Student: A phenylalanine sits on an exposed strand of this target, an acyl-CoA thioester hydrolase from Actinomycetes. How does the 64-residue minibinder meet it?

Target: MPRWVETAPRIVSWGYVETAVQVRWSECDLQRHAYYGNYMVWCDLGREAFALAVGVNYLDYQFTTTEFRIRFHTPAYYRDELLVRTWSSTPQARLDCHYEIYRKAGRQLIAEATSRHALVDSEKGLRVKGPSEFHDIFEAFLESKRPRQPERA

Starting binder: SALELVFRINPAAFKNREAYLELMEDIGEALKSKSPEELAERLEALARKRSNPDQPSFTVEVSR

A model of the two together, with the target as the first chain:
Amino acid sequence: MPRWVETAPRIVSWGYVETAVQVRWSECDLQRHAYYGNYMVWCDLGREAFALAVGVNYLDYQFTTTEFRIRFHTPAYYRDELLVRTWSSTPQARLDCHYEIYRKAGRQLIAEATSRHALVDSEKGLRVKGPSEFHDIFEAFLESKRPRQPERA
Amino acid sequence: SALELVFRINPAAFKNREAYLELMEDIGEALKSKSPEELAERLEALARKRSNPDQPSFTVEVSR
């Protein structure tokens, strides 16, 4: 197993976007545990927040998810405030997204996930490659957030 | 111990949009599971219904 796969959410310590999500009653069962499908919804919210931050409007494109990987650590409960940390990349013209979901109190890791997306052509069916302009847009965003080192004497 | 779940949707294996939307509806119902183990089992069942060895449309991997 490649080491970067096991630590992908930790490879990039900058250039992510955080968004807050509050766990709602309608998202929980009678034991106040959030249904596990909501984790994907929270990831989708993070992906949208990242797109807005970099200046990409996903509504200009038709994407579908082709892969979703999630590792479940701790349940989320009614009224939890969660932080969804998201970053995206375009390796080989694909759109890949990475997520970490934390309970804000104590910054406890709830889940970590990745997703892979493909562009859908409504007339020709499904395609795997994303827009070519995304690479430069995402790299410019990442570079704009890179920590600067002090000038050498 | 943490459960890891991976599912993959192969866009090329769908004849049309309706077939894709049917799978998404079935996944949506599975996502109402109350535990990661139940979710994994339900998704695995969906994958078995679609196990075309040449071009499967939906696959699931689970590890603990």
């Amino acid at each position: 197993m490649p080491r970067w796969v096991e630590t992908a959410p930790r490879i990039v310590s900058w250039g992510y976007v955080e968004t807050a999500v509050q766990v709602r009653w309608s998202e929980c069962d009678l034991q106040r545990h959030a249904y596990y499908g909501n984790y994907m919804v929270w990831c989708d919210l993070g992906r949208e927040a990242f797109a807005l931050a970099v200046g990409v409007n996903y509504l200009d494109y038709q994407f579908t998810t082709t892969e979703f990987r999630i590792r479940f650590h701790t349940p989320a409960y009614y009224r939890d405030e969660l932080l969804v940390r998201t970053w995206s990349s375009t390796p080989q013209a694909r759109l890949d997204c990475h997520y970490e979901i934390y309970r804000k109190a104590g910054r406890q890791l709830i889940a970590e996930a990745t997703s892979r997306h493909a562009l859908v052509d409504s007339e020709k069916g499904l395609r795997v490659k994303g827009p070519s302009e995304f690479h430069d847009i995402f790299e410019a965003f990442l570079e704009s957030k890179r920590p600067r080192q002090p000038e050498r004497a | 111990s943490a459960l890891e779940l991976v599912f993959r949707i192969n866009p090329a294996a769908f004849k049309n949009r309706e077939a894709y939307l049917e799978l998404m509806e079935d996944i949506g119902e599975a996502l109402k599971s109350k535990s990661p183990e139940e979710l994994a089992e339900r998704l695995e069942a969906l994958a078995r219904k679609r196990s075309n060895p040449d071009q499967p449309s939906f696959t699931v991997e689970v590890s603990r």

Tutor: Every structure and outcome here is computed, and none comes from measurement. That residue is the target's Phe72. The binder's first strand pairs, backbone to backbone, with the target strand running from Thr66 to Phe72. Binder Glu4 forms salt bridges with target Arg69 and Arg71, while binder Leu31 and Pro36 rest against a target helix at Gly37 and Tyr36.

Student: What happens with L5I/F14N/K34Y/L39V?

Tutor: Predicted binding is about the same, so the starting sequence remains the working design. Binder Ile5 keeps its backbone bond to target Ile70 but stops packing against it, and Val39 slips away from target Phe72. Binder Tyr34 gains packing with target Asp29 and Tyr35, while position 14 makes no lasting contact. Gains and losses may cancel.

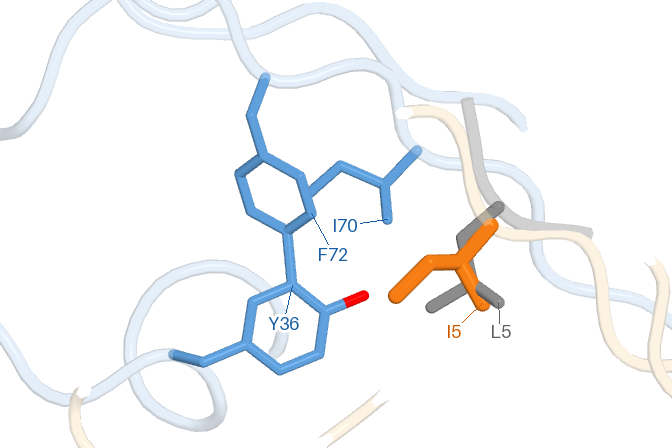
L5I is shown with the old side chain in gray, the new in orange, and target Tyr36, Ile70 and Phe72 in blue. Here and below, any dashes link polar atoms that lie close in one sampled model; the description keeps to bonds found in a majority of the models.

Student: And L3D/F7N/R8D/I9S?

Tutor: This variant scores far below the working design, and its position on the target is uncertain. The changes remove binder Phe7, which lay against target Met40 and Phe68, and put an acid where binder Arg8 paired with target Glu67. Lost hydrophobic surface and charge repulsion are plausible causes, though no single change can be blamed.

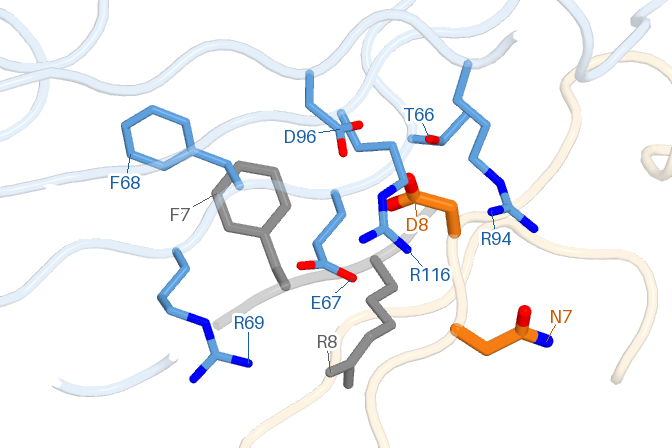
R8D and F7N are overlaid on the earlier design's pose, near target Thr66, Glu67, Phe68 and Arg69.

Student: What about P11L alone?

Tutor: The calculation is essentially indifferent. In the loop after the binder's first strand, proline touches target Thr66 and Leu126, whereas leucine touches Thr64 and Thr66. That looks like an even trade, and proline stays.

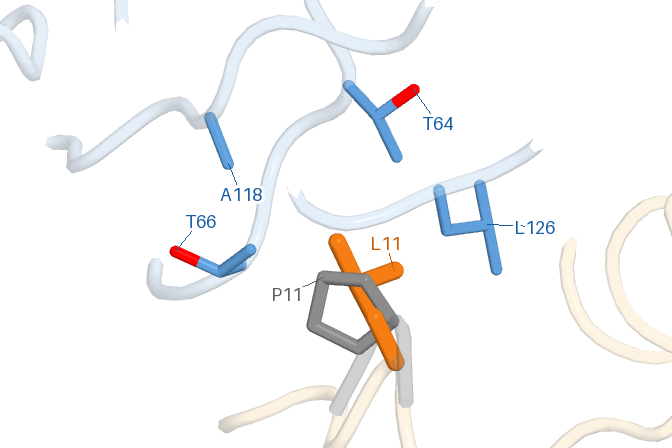
P11L appears beside target Thr64, Thr66, Ala118 and Leu126.

Student: How does V6A/F7R/R8M/S33F fare?

Tutor: It is predicted to impair binding severely, and no reliable placement emerges. Binder Val6 had packed against target Glu67 and Arg69, and methionine cannot reproduce Arg8's salt bridge to that glutamate. Arginine at binder position 7 would also bring charge to a nonpolar patch. Any of these could unsettle the strand pairing.

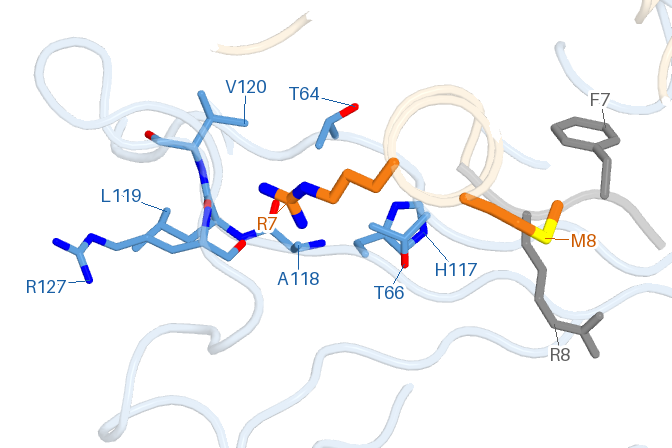
R8M and F7R are overlaid on the earlier design's pose, with target residues including Thr64, Thr66, Ala118 and Val120.

Student: Does Q55R matter?

Tutor: It scores level with the working design and is not kept. Neither glutamine nor arginine in this binder loop makes sustained contact with the target, so the added charge probably has no partner.

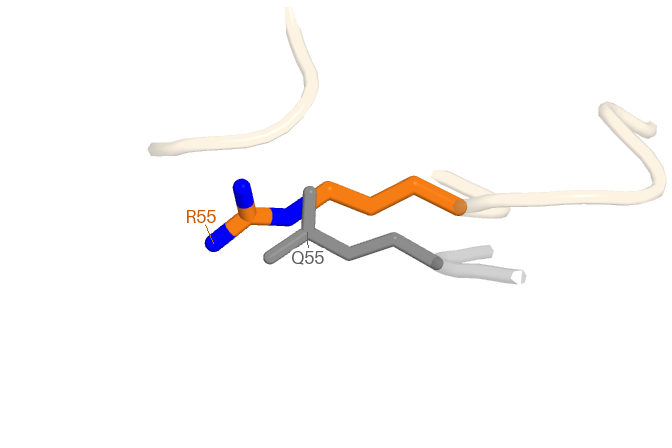
Q55R is shown with no target residue near enough to draw.

Student: What comes of I9V/P11T/Y20F/K34V?

Tutor: Predicted binding is much weaker. Without its hydroxyl, binder residue 20 in the first helix loses the hydrogen bond to target Thr64, and binder Thr11 keeps contact with target Leu126 but not Thr66. Binder Val9 preserves the backbone pairing, and Val34 gains packing with target Asp29 and Tyr35. The losses around the threonines may outweigh that gain.

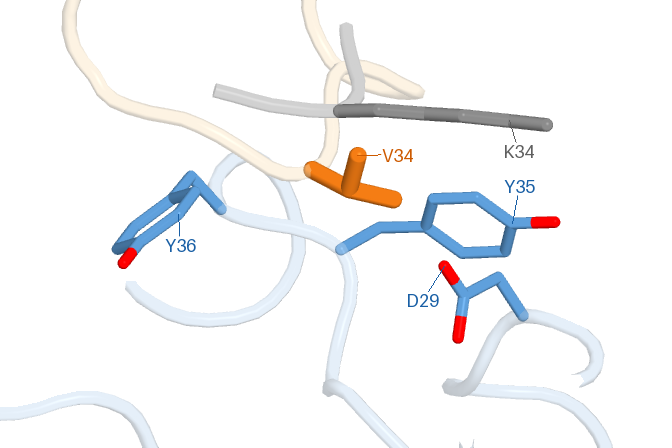
K34V is drawn with target Asp29, Tyr35 and Tyr36.

Student: And L3P/F7I/K32N/K34R?

Tutor: This set is computed to be favorable and becomes the working design. Binder Pro3 and Ile7 retain the backbone bonds to target Phe72 and Phe68, and the isoleucine still packs against target Met40, though no longer Phe68. In the loop between the binder's helices, Asn32 and Arg34 both settle against target Tyr35. Binder Ala2 adds contacts with target Arg71 and His73, while binder Tyr20 loses its bond to target Thr64. The new contacts may explain the gain, but the credit belongs to the group.

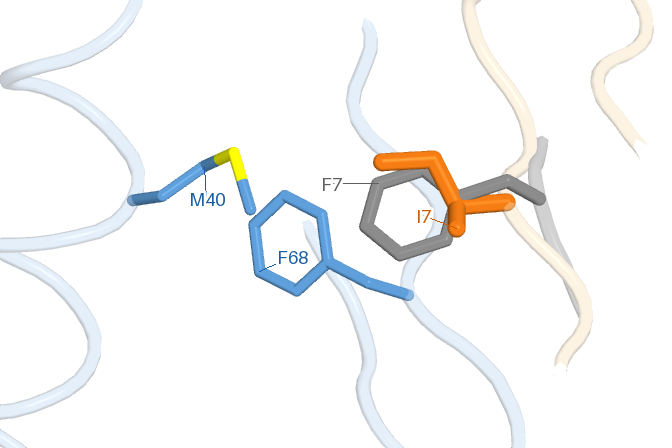
F7I is shown next to target Met40 and Phe68.

Student: What if N32K restores that lysine?

Tutor: The reversal is disfavored by the calculation, so Asn32 stays. Both side chains lie against target Tyr35, and the contacts do not explain the difference. The comparison does show that asparagine contributes in this design.

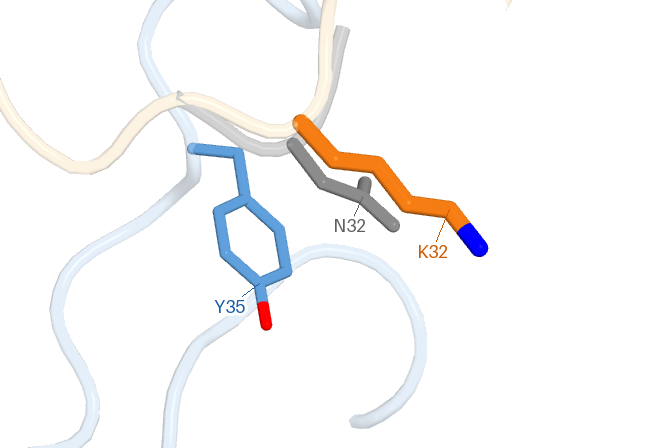
N32K appears alongside target Tyr35.

Student: What does L31R do?

Tutor: Predicted binding is stronger, and the change is carried forward. At the end of the binder's first helix, leucine packed against target Gly37 and Val41. Arginine keeps the packing and backbone bond with Gly37, gives up Val41, and both packs against and hydrogen-bonds to target Asn38. A long side chain with a polar tip seems to suit this amide.

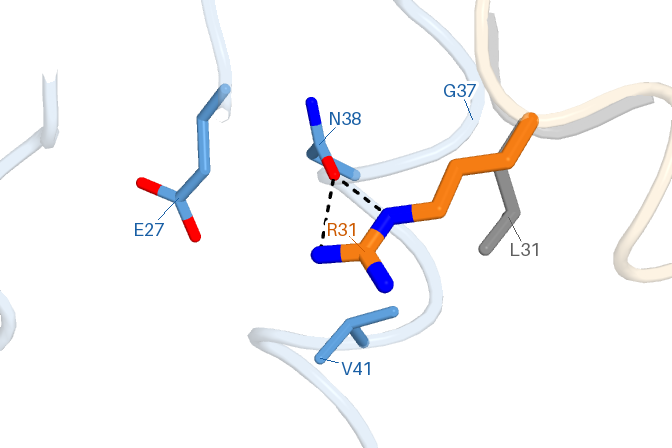
L31R is drawn among target Glu27, Gly37, Asn38 and Val41.

Student: How does P11L behave in this background?

Tutor: Again the prediction hardly moves, and proline is retained. Leucine reaches the same target residues, Thr64, Thr66 and Leu126. Binder Ile9 loses packing with target Thr65, and binder Arg17 its bond to the backbone of target Phe63, apparently at little net cost.

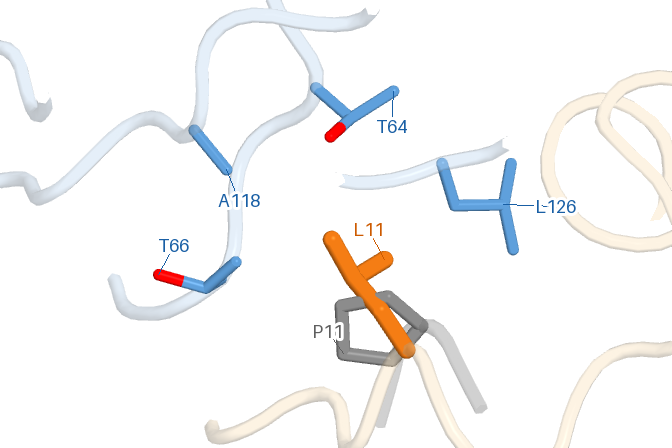
P11L is shown against target Thr64, Thr66, Ala118 and Leu126.

Student: And Y20A?

Tutor: That change is computed to be unfavorable. In the working design, binder Tyr20 lies against target Thr64 and hydrogen-bonds to the backbone of Thr65. Alanine reaches neither. Binder Ile9, Pro11 and Arg17 also lose contacts nearby, which suggests that the tyrosine helps organize this end of the interface.

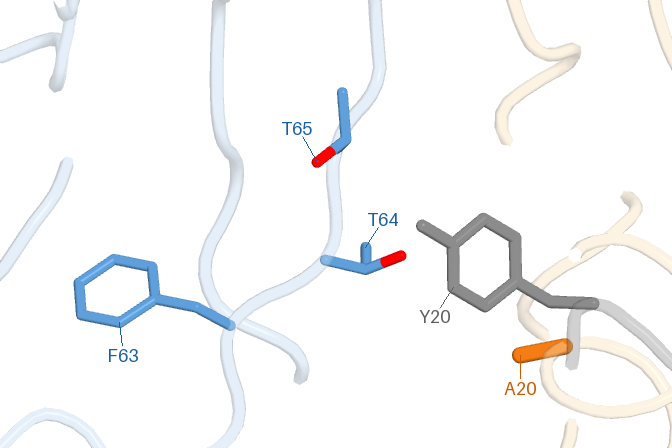
Y20A appears with target Phe63, Thr64 and Thr65.

Student: What about E4A/L5M/Y20F/N32S?

Tutor: It scores below the working design. Binder Ala4 forfeits the salt bridges to target Arg69 and Arg71, and binder Phe20 cannot bond to target Thr65. Binder Met5 adds packing with target Phe72, and Ser32 still meets target Tyr35, but these probably cannot repay the polar losses.

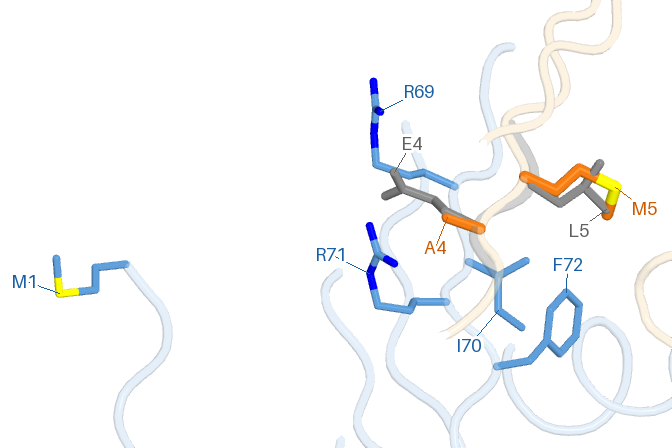
L5M and E4A are shown along target Arg69, Ile70, Arg71 and Phe72.

Student: How does P36M compare?

Tutor: It is predicted to impair binding. Methionine touches target Tyr36 and Phe72 just as binder Pro36 does, so the contacts offer no explanation. Proline often suits the beginning of a helix, and its rigidity may help position the binder's second one.

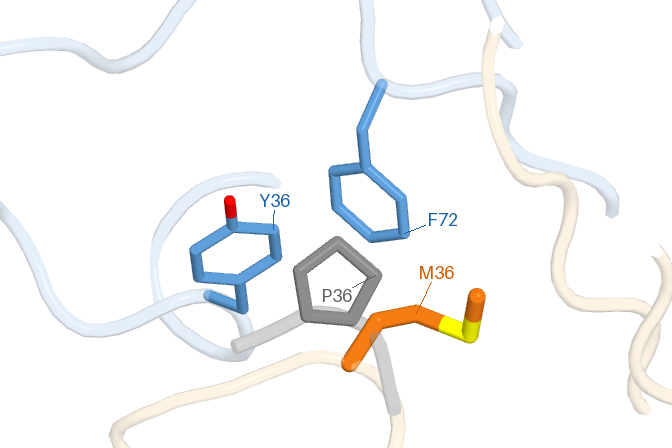
P36M is drawn beside target Tyr36 and Phe72.

Student: And P11L/R17F/N32K/F58L?

Tutor: Predicted binding is roughly unchanged, and the working design stands. Binder Phe17 replaces arginine's hydrogen bonds to target Phe63 and Thr64 with packing against Thr64, and still touches Gln62. Binder Leu11 contacts only target Thr64, Lys32 stays on target Tyr35, and binder position 58 remains out of contact. Since N32K alone was unfavorable earlier, something here may offset it, or its cost may depend on the background.

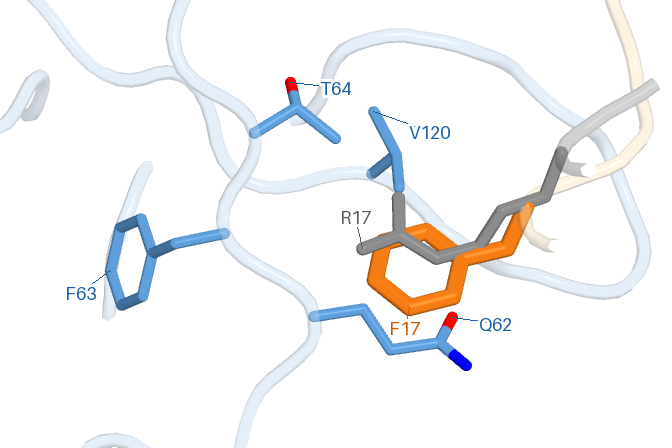
R17F is shown near target Gln62, Phe63, Thr64 and Val120.

Student: What happens with P36L?

Tutor: The calculation disfavors it. Leucine keeps contact with target Phe72 but leaves Tyr36, and binder Ser33 loses its backbone bond to that tyrosine, although binder Asn32 gains a bond to target Asn38. Taken with the methionine result, this suggests that proline's shape matters more than hydrophobic bulk.

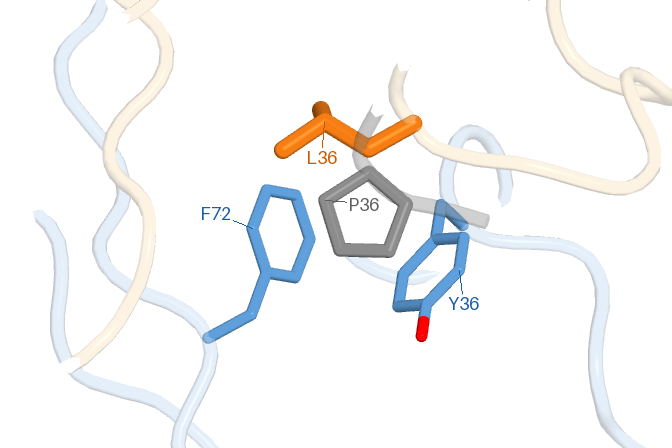
P36L appears next to target Tyr36 and Phe72.

Student: How about P3L/E4M/N32V/P36L?

Tutor: This variant is computed to be strongly unfavorable. Binder Met4 lies against target Arg69 and Arg71 but cannot pair with their charges, and binder Arg31 stops packing against target Asn38. The other changed positions keep their partners. Lost salt bridges plausibly add to the cost already seen for P36L.

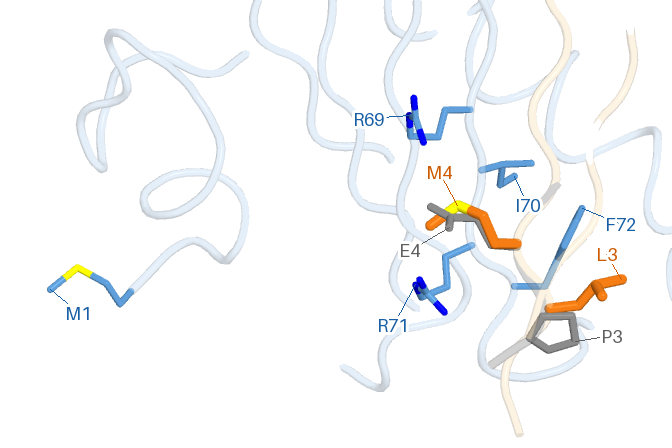
E4M and P3L are drawn with target Arg69, Ile70, Arg71 and Phe72.

Student: And Y20H?

Tutor: With histidine, predicted binding is weaker. It hydrogen-bonds to target Thr64 but lacks tyrosine's packing there and its bond to the Thr65 backbone. Binder Ile9, Pro11 and Arg17 shed contacts, while Arg8 and Phe14 gain some. The shorter side chain probably cannot place a donor where the tyrosine hydroxyl sits.

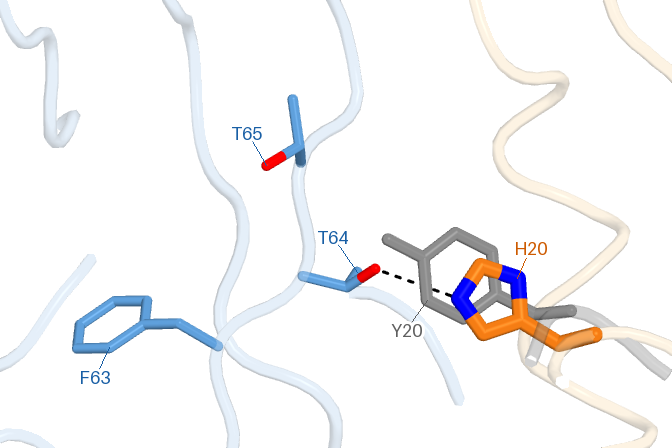
Y20H is shown facing target Phe63, Thr64 and Thr65.

Student: Which design comes out best overall?

Tutor: The one carrying L3P/F7I/L31R/K32N/K34R. It scores far above the start, and its interface is predicted with confidence.

Final binder: SAPELVIRINPAAFKNREAYLELMEDIGEARNSRSPEELAERLEALARKRSNPDQPSFTVEVSR

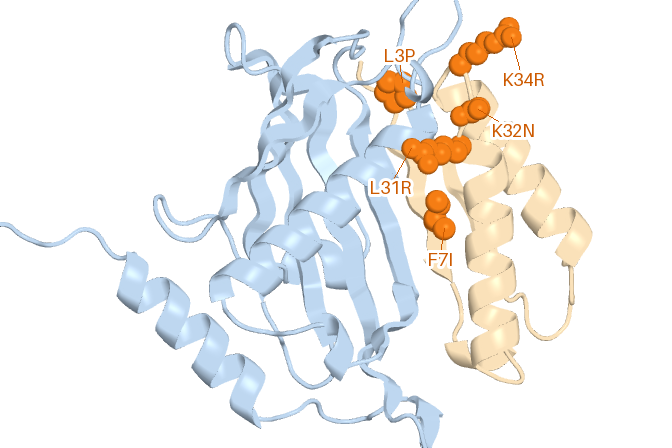
The final complex shows the target in pale blue and the binder in pale orange, with side chains that differ from the start as orange spheres.

Student: So what does this target want from a binder?

Tutor: The predictions favor a strand paired along target Thr66 to Phe72. On that binder strand, they favor a hydrophobic residue at position 7, glutamate at 4 facing target Arg69 and Arg71, and arginine at 8 facing target Glu67, although these preferences come from grouped changes.

Single changes give firmer support to binder Tyr20 reaching the backbone of target Thr65, Arg31 bonding to target Asn38, Asn32 beside target Tyr35, and Pro36 against target Tyr36 and Phe72. Binder position 11 accepts proline or leucine, and 55 accepts glutamine or arginine. The predictions argue against making the strand's nonpolar face polar, removing its salt bridges, shortening the tyrosine at 20, or exchanging the proline at 36 for a larger hydrophobic side chain.